The surface this nanobody (VHH) covers on Clostridium flagellar protein FliT is almost entirely helical, with a strip of small and hydrophobic side chains bordered by charged ones and a loop leucine at one end. Every structure and binding outcome here comes from prediction, and nothing has been measured.

Target sequence: MIKEYLLKYKGLTEAIIVNIKNDLDAETLMQKRGEILVKLLEDTSFNKQEIKNTYIRLSLESLDKILKEEINNARERNKEAIKEMKLRKNANSAYVKNINSINIFNKKI

Starting nanobody: EVQLVESGGGLVQAGGSLRLSCVASGIIFSEDNMAWYRQPPGNERDWVATIKGEYSSYADSVKGRFTVSRDNAKNTLYLQMNSLEPEDTATYYCWDIERDIWGQGTLVTVSS

Predicted complex (target, then binder):
Amino acid sequence: MIKEYLLKYKGLTEAIIVNIKNDLDAETLMQKRGEILVKLLEDTSFNKQEIKNTYIRLSLESLDKILKEEINNARERNKEAIKEMKLRKNANSAYVKNINSINIFNKKI
Amino acid sequence: EVQLVESGGGLVQAGGSLRLSCVASGIIFSEDNMAWYRQPPGNERDWVATIKGEYSSYADSVKGRFTVSRDNAKNTLYLQMNSLEPEDTATYYCWDIERDIWGQGTLVTVSS
């Protein structure tokens, strides 16, 4: 149901924040969170207004903003290490893609 | 098959303390993100704390009063609750986030 999916989305987002703040891997958690969003958007049996209402009721907009801020903070912490690695020649690193995917989803809901 | 079982809930007066336990059976969860949630009577379940390894994070409403910890040798997650307020009355659940397994919950009642 919508409420159960969005409660899991909330929990996954909070776990991702813990991992990002501590420079731990969060890729699997982000994949699981994205799968919930795809289910909610693609299943036409779900009422879109109810999804939006539940998202607001669980304060998920503010939580997503906190995640975005923490991803940006992690990028700032790691700038010197990234510059010294060849990763700057690959503009589409996995880290950058994860940030962009979060931004794109937040605009679409 | 992995199960989570909470315990330690009960009736306590405002200002008091309780320690909740969440025992995991089966697979060792030492690397999983684990969380405590609570559901106040008549309200939605809400986040309390998350722990991954030695790192933890807390809801603003419980910071400084609650401490999450784990004992990996016992497959047990703890929530130490101090300076309890009537607003802390809820059923408390533990959640293994990666495995998507919830416990059955333990009731905490804080009387004024």

Numbering runs sequentially along each chain rather than by an antibody scheme. At the start, the binder's CDR3 lies over target K8, G11, L12, A15, L29 and K32. CDR1 meets target A15 and N19, CDR2 covers target V18, N22 and L24, and the framework reaches target K10, G11, E14 and R57. Each candidate makes one swap in the incumbent, meaning the best design so far.

## Candidate 1: Y55P

Y55P, in CDR2, is predicted to destabilize the complex severely. The tyrosine rests against target N22 and L24, whereas proline only grazes V18 and N22. Binder T50 gains contact with target E14, and binder E54 a backbone hydrogen bond with target N22, but these apparently cannot make up for the missing ring. Proline's restricted backbone may also distort the loop.

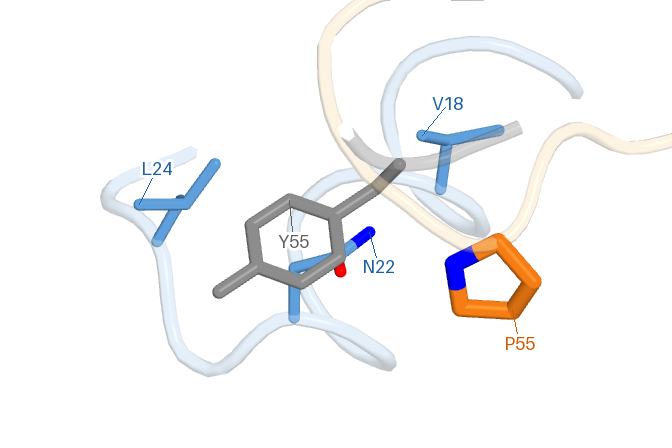
Y55P is shown with the old side chain in gray, the new one in orange, and target V18, N22 and L24 in blue. Throughout, dashed lines are the polar contacts of just the one model drawn; some don't hold up in repeat predictions, and the text doesn't count them.

## Candidate 2: N33H

The CDR1 swap N33H is computed to be unfavorable. Histidine keeps both the contact with target A15 and the hydrogen bond to N19, but binder K52 comes away from target L24. The bulkier ring may nudge the neighboring loop out of place. The starting design remains the incumbent.

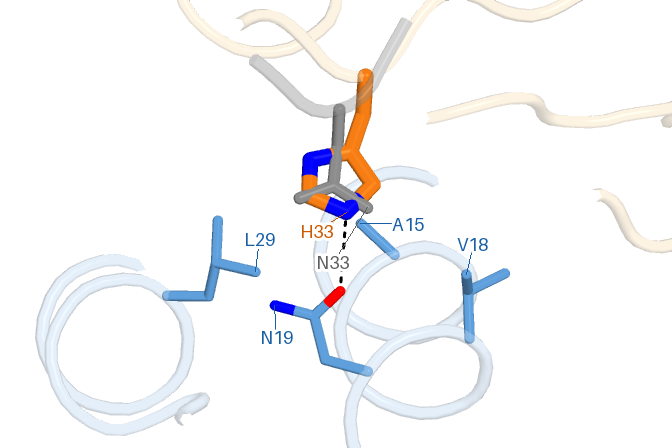
N33H is shown beside target A15, V18, N19 and L29.

## Candidate 3: F29I

With F29I, also in CDR1, the modelled interface improves. Neither phenylalanine nor isoleucine makes lasting contact with the target, so the contacts do not explain the gain. An effect on how the loop sits against the nanobody's own body is one possibility. F29I is carried forward.

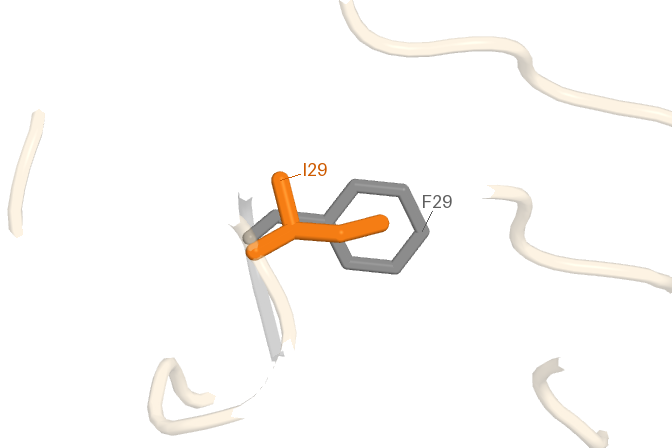
F29I is shown alone, with no target residue near enough to draw.

## Candidate 4: S57R

S57R, in CDR2, is predicted to stabilize the complex. Serine only brushes target E14 and V18, while arginine forms a salt bridge with E14 and lies along I17 and V18. Arginine suits such a mixed patch because it has a hydrocarbon stem and a charged tip. Those gains seem to outweigh the nearby positive charge of target K21, and the incumbent becomes F29I/S57R.

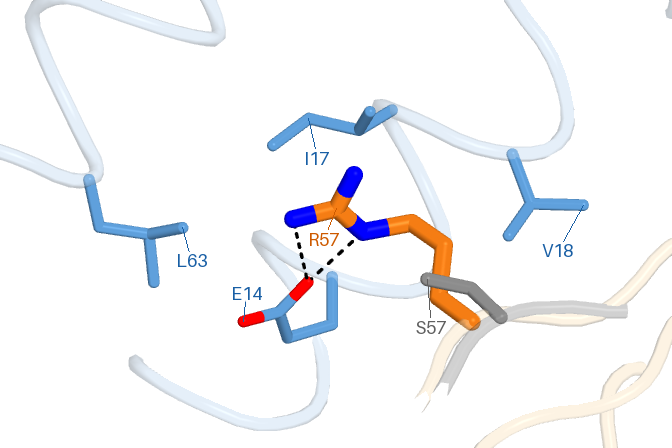
Binder S57R appears with target E14, I17, V18 and L63.

## Candidate 5: I97W

The modelled interface deteriorates sharply with I97W in CDR3. In the incumbent, the isoleucine sits against target L12. Tryptophan spreads over target K8, G11, L12 and A15 and adds a backbone hydrogen bond with K32. Meanwhile, binder Y37, W47 and W95 lose their packing against target L7, K10 and K8, respectively, which suggests that the large ring props the surfaces apart.

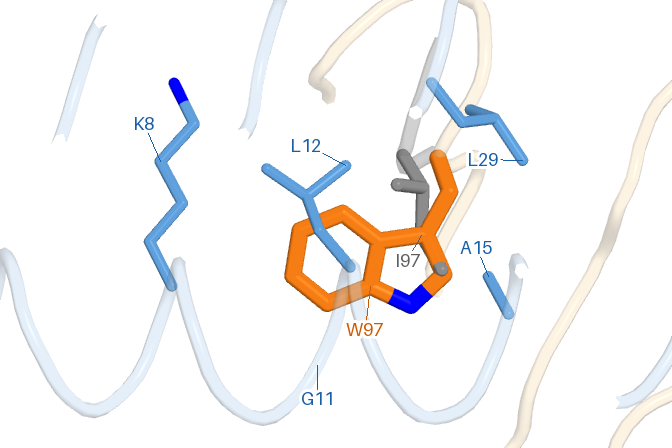
I97W is drawn among target K8, G11, L12, A15 and L29.

## Candidate 6: E98D

E98D, the next position along CDR3, is computed to be roughly neutral. The shorter aspartate gives up glutamate's contact with target L29 but retains the negative charge and the backbone hydrogen bond with target K32. The L29 contact therefore seems to contribute little. The incumbent keeps E98.

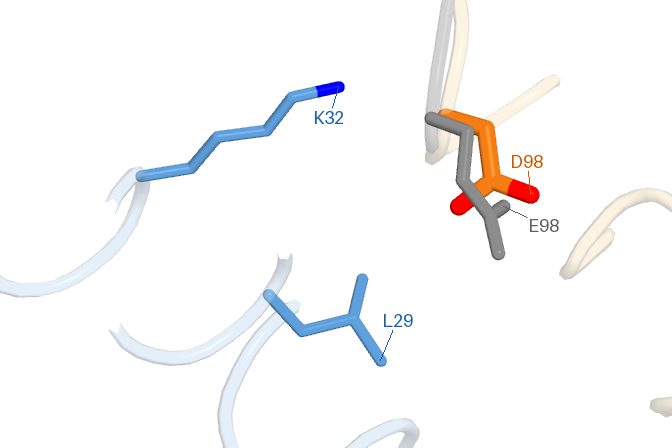
E98D is shown next to target L29 and K32.

## Candidate 7: I97F

I97F is computed to be strongly unfavorable. Phenylalanine extends this CDR3 position's reach from target L12 to G11 and A15 as well, with no contacts lost elsewhere. Glycine and alanine leave a ring facing the helix backbone, which has little room to yield, so the added contacts may reflect crowding.

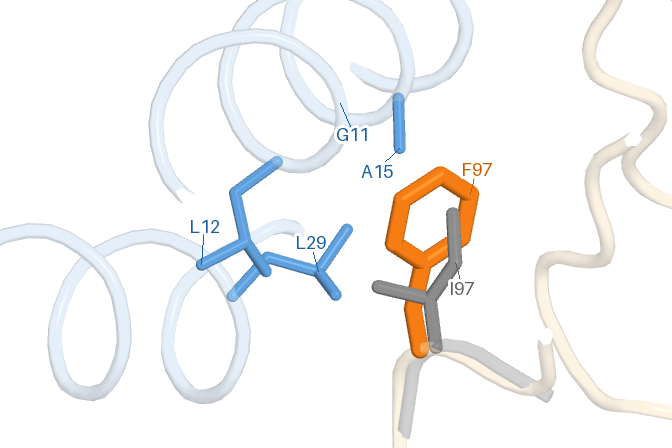
I97F appears alongside target G11, L12, A15 and L29.

## Candidate 8: K52V

The modelled interface is essentially unchanged by K52V in CDR2. Valine maintains lysine's contact with target L24 and adds V18, while binder N33 picks up target L29. Lysine's charge appears dispensable here, but the extra packing brings no clear benefit, and K52 stays.

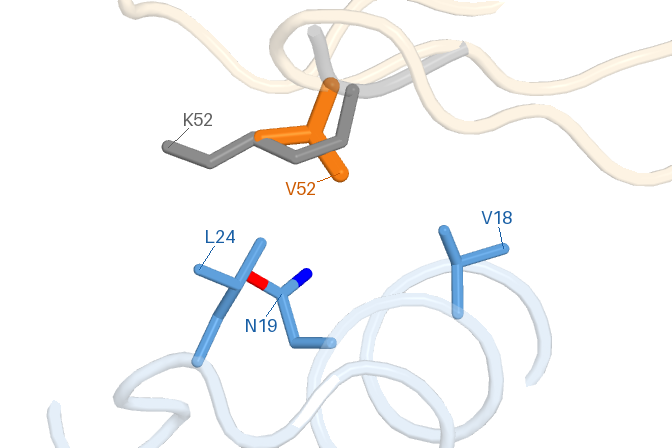
K52V is shown with target V18, N19 and L24.

## Candidate 9: T50V

T50V, in CDR2, is computed to be favorable. In the incumbent, threonine contacts target A15, whereas valine lies against both E14 and A15. The swap trades a hydroxyl for a methyl at nearly constant size, which plausibly improves the fit and avoids burying a polar group without a partner. The incumbent is now F29I/T50V/S57R.

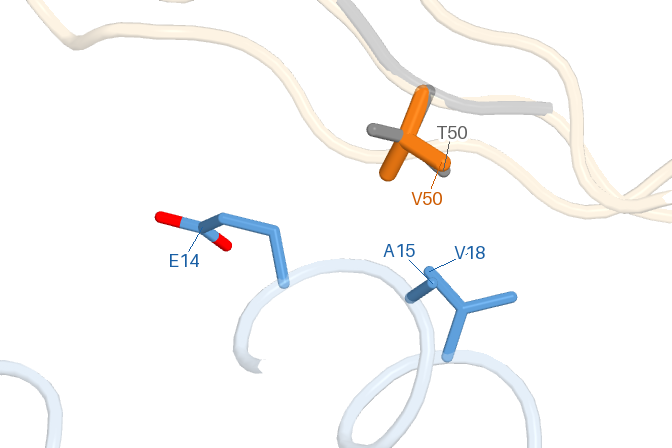
T50V is drawn beside target E14, A15 and V18.

## Candidate 10: Y55W

Y55W is predicted to leave the stability of the complex about where it is. Tryptophan covers target N22 and L24, as tyrosine does, and adds a hydrogen bond to N22. A new hydrogen bond often just replaces one to water, which may be why it earns nothing here. The swap is not kept.

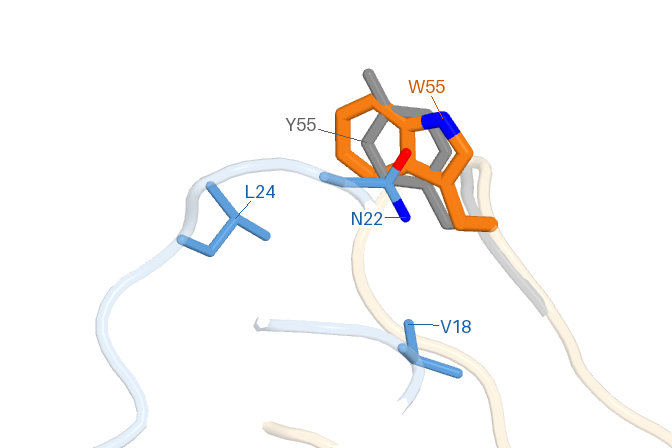
Y55W appears with target V18, N22 and L24.

## Candidate 11: Y55F

With Y55F, the modelled interface holds steady. Phenylalanine preserves the packing against target N22 and L24 without tyrosine's hydroxyl. Taken with the proline and tryptophan results, this suggests that any of these aromatic faces can do the job at this CDR2 position. The incumbent retains Y55.

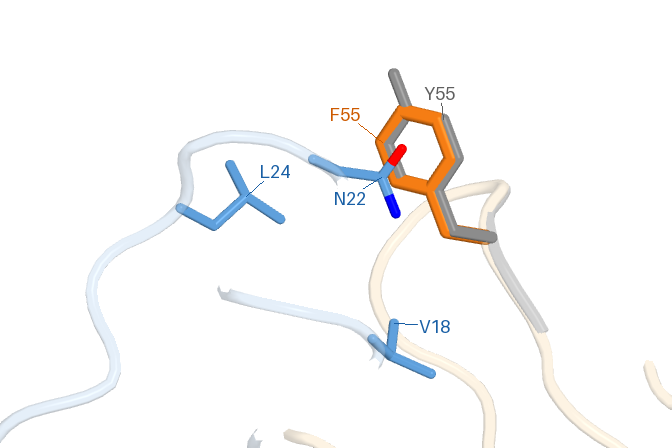
Y55F is shown near target V18, N22 and L24.

## Candidate 12: I97Y

I97Y is predicted to destabilize the complex greatly. Beyond isoleucine's contact with target L12, tyrosine reaches G11, A15 and L29 and hydrogen bonds to the G11 backbone. However, binder W95 loses target G11, and binder E98 loses target L29. The ring seems to take surface from its CDR3 neighbors, and the similar outcomes for tryptophan and phenylalanine point to bulk as the shared problem.

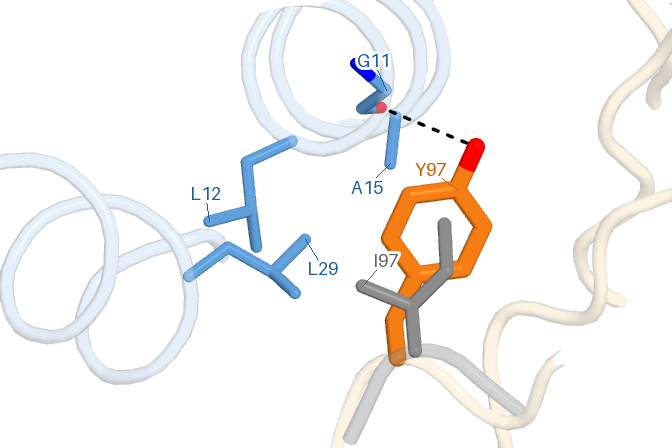
I97Y is drawn with target G11, L12, A15 and L29.

## Candidate 13: I97V

I97V makes no appreciable difference to the modelled interface. Valine is one carbon smaller than isoleucine, shares its beta branch and still meets target L12. This fits a site that accepts compact aliphatic side chains and has little space for rings. I97 stays in the incumbent.

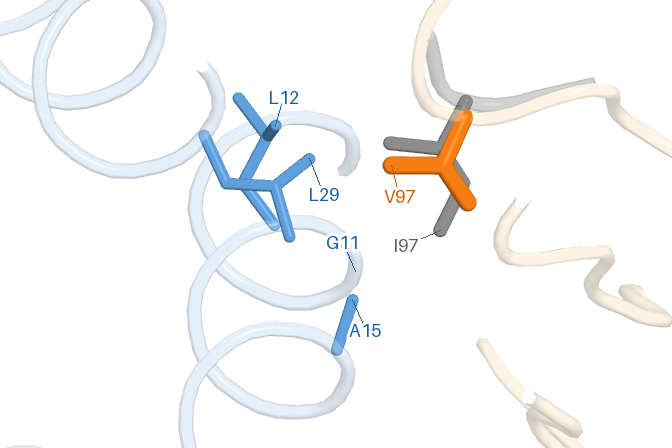
I97V appears beside target G11, L12, A15 and L29.

## Candidate 14: K52L

The CDR2 swap K52L is computed to be highly unfavorable. Leucine touches target L24 just as lysine does, so the contacts leave the result unexplained. Loss of charge alone is an unconvincing reason, since valine is tolerated here, albeit in a design that still has T50.

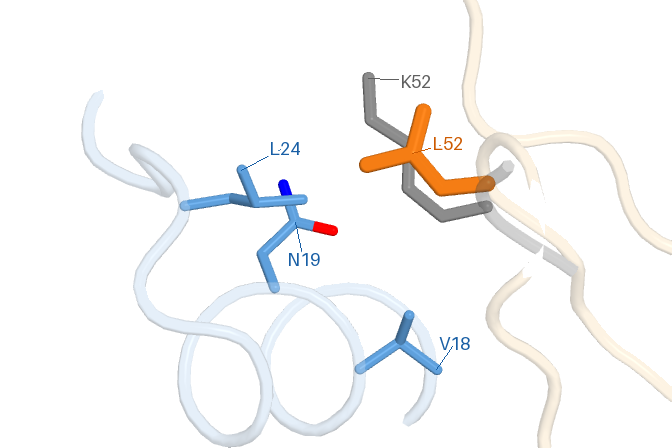
K52L is shown alongside target V18, N19 and L24.

## Candidate 15: N33G

The modelled interface deteriorates with N33G in CDR1. Removing the side chain eliminates the packing against target A15 and the hydrogen bond to N19, and binder E98 also slips off target L29. Those losses are the likely cause, perhaps compounded by glycine's flexibility. Asparagine is retained.

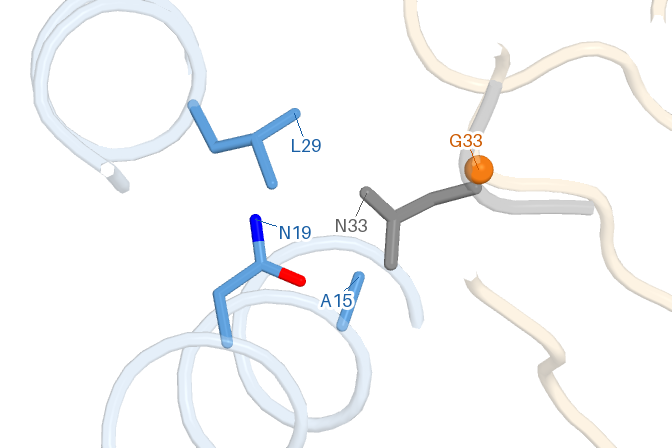
N33G is drawn near target A15, N19 and L29.

## Candidate 16: K52R

K52R is predicted neither to stabilize nor to destabilize the complex noticeably. Arginine is long, flexible and positive like lysine, and it leans on target L24 in the same way. Its guanidinium group gains no new target partner, consistent with an even trade. The incumbent is unchanged.

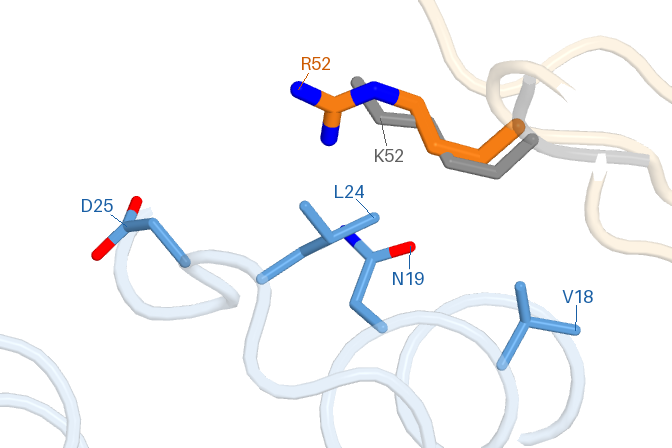
K52R appears with target V18, N19, L24 and D25.

## Candidate 17: V50M

With V50M in CDR2, the modelled interface deteriorates badly. Methionine keeps valine's contacts with target E14 and A15 and stretches on to V18. Since the similarly compact threonine is also accommodated, a reasonable inference is that the longer chain overfills the space against the helix. V50 stays.

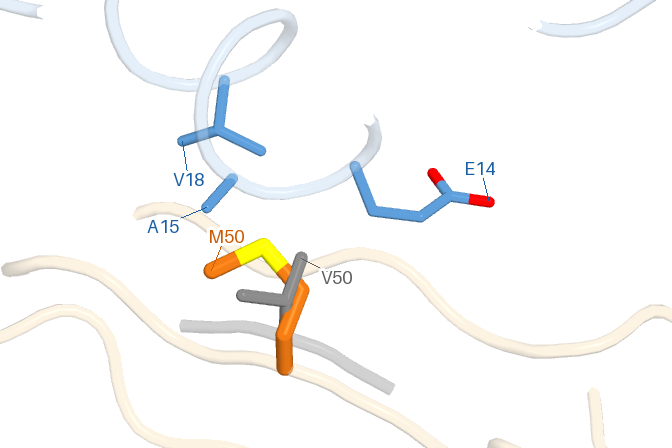
V50M is shown next to target E14, A15 and V18.

## Candidate 18: S56Y

S56Y, in CDR2, is computed to be about neutral. Serine and tyrosine both only skim target V18, so the added ring probably lies mostly outside the interface. The swap is not carried forward.

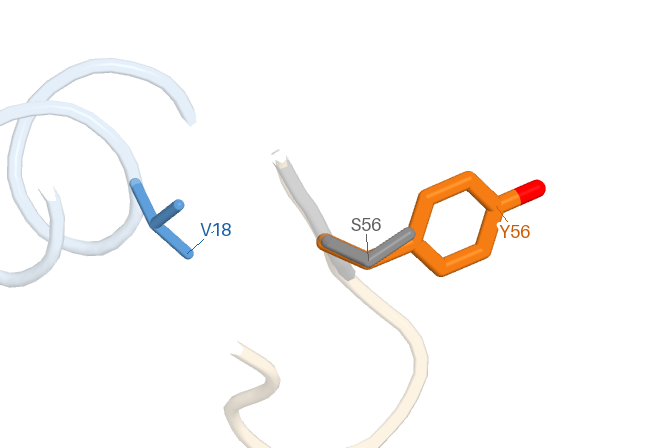
S56Y is drawn with target V18.

## The resulting design

The best design overall is candidate 9, F29I/T50V/S57R. Together, its swaps are computed to be strongly favorable relative to the start, and its interface is predicted with confidence.

Final nanobody: EVQLVESGGGLVQAGGSLRLSCVASGIIISEDNMAWYRQPPGNERDWVAVIKGEYSRYADSVKGRFTVSRDNAKNTLYLQMNSLEPEDTATYYCWDIERDIWGQGTLVTVSS

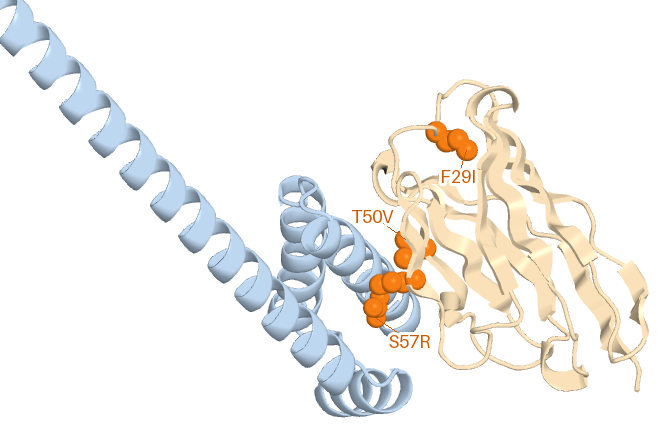
The whole final complex is shown with the target in pale blue, the binder in pale orange, and the F29I/T50V/S57R side chains as orange spheres.

## What this target wants

The predictions favor compact side chains facing the target helix around G11, L12 and A15. That means isoleucine or valine at binder position 97, and valine in preference to threonine at 50. Asparagine at binder 33, which meets target A15 and hydrogen bonds to N19, is preferred over both histidine and glycine.

Larger residues suit the adjoining surface. The models favor an aromatic ring at binder 55 over target N22 and L24, and arginine at binder 57 to pair with target E14 while covering I17 and V18. They also prefer isoleucine to phenylalanine at binder 29, despite its lack of steady target contact.

Around these positions, binder E44, D46 and D100 form salt bridges with target R57, K10 and K8, respectively, while binder Y37, W47, W95 and W102 line the target helix from L7 to E14. None of them is varied here, so their importance is inferred from contacts alone. There is some latitude at binder 56 (serine or tyrosine), 98 (either acid) and 52 (lysine, arginine or valine).

The predictions argue most strongly against aromatics at binder 97, methionine at 50, proline at 55 and leucine at 52. At 97 and 50 especially, they favor a side chain that fits the available space over one that touches more of the target.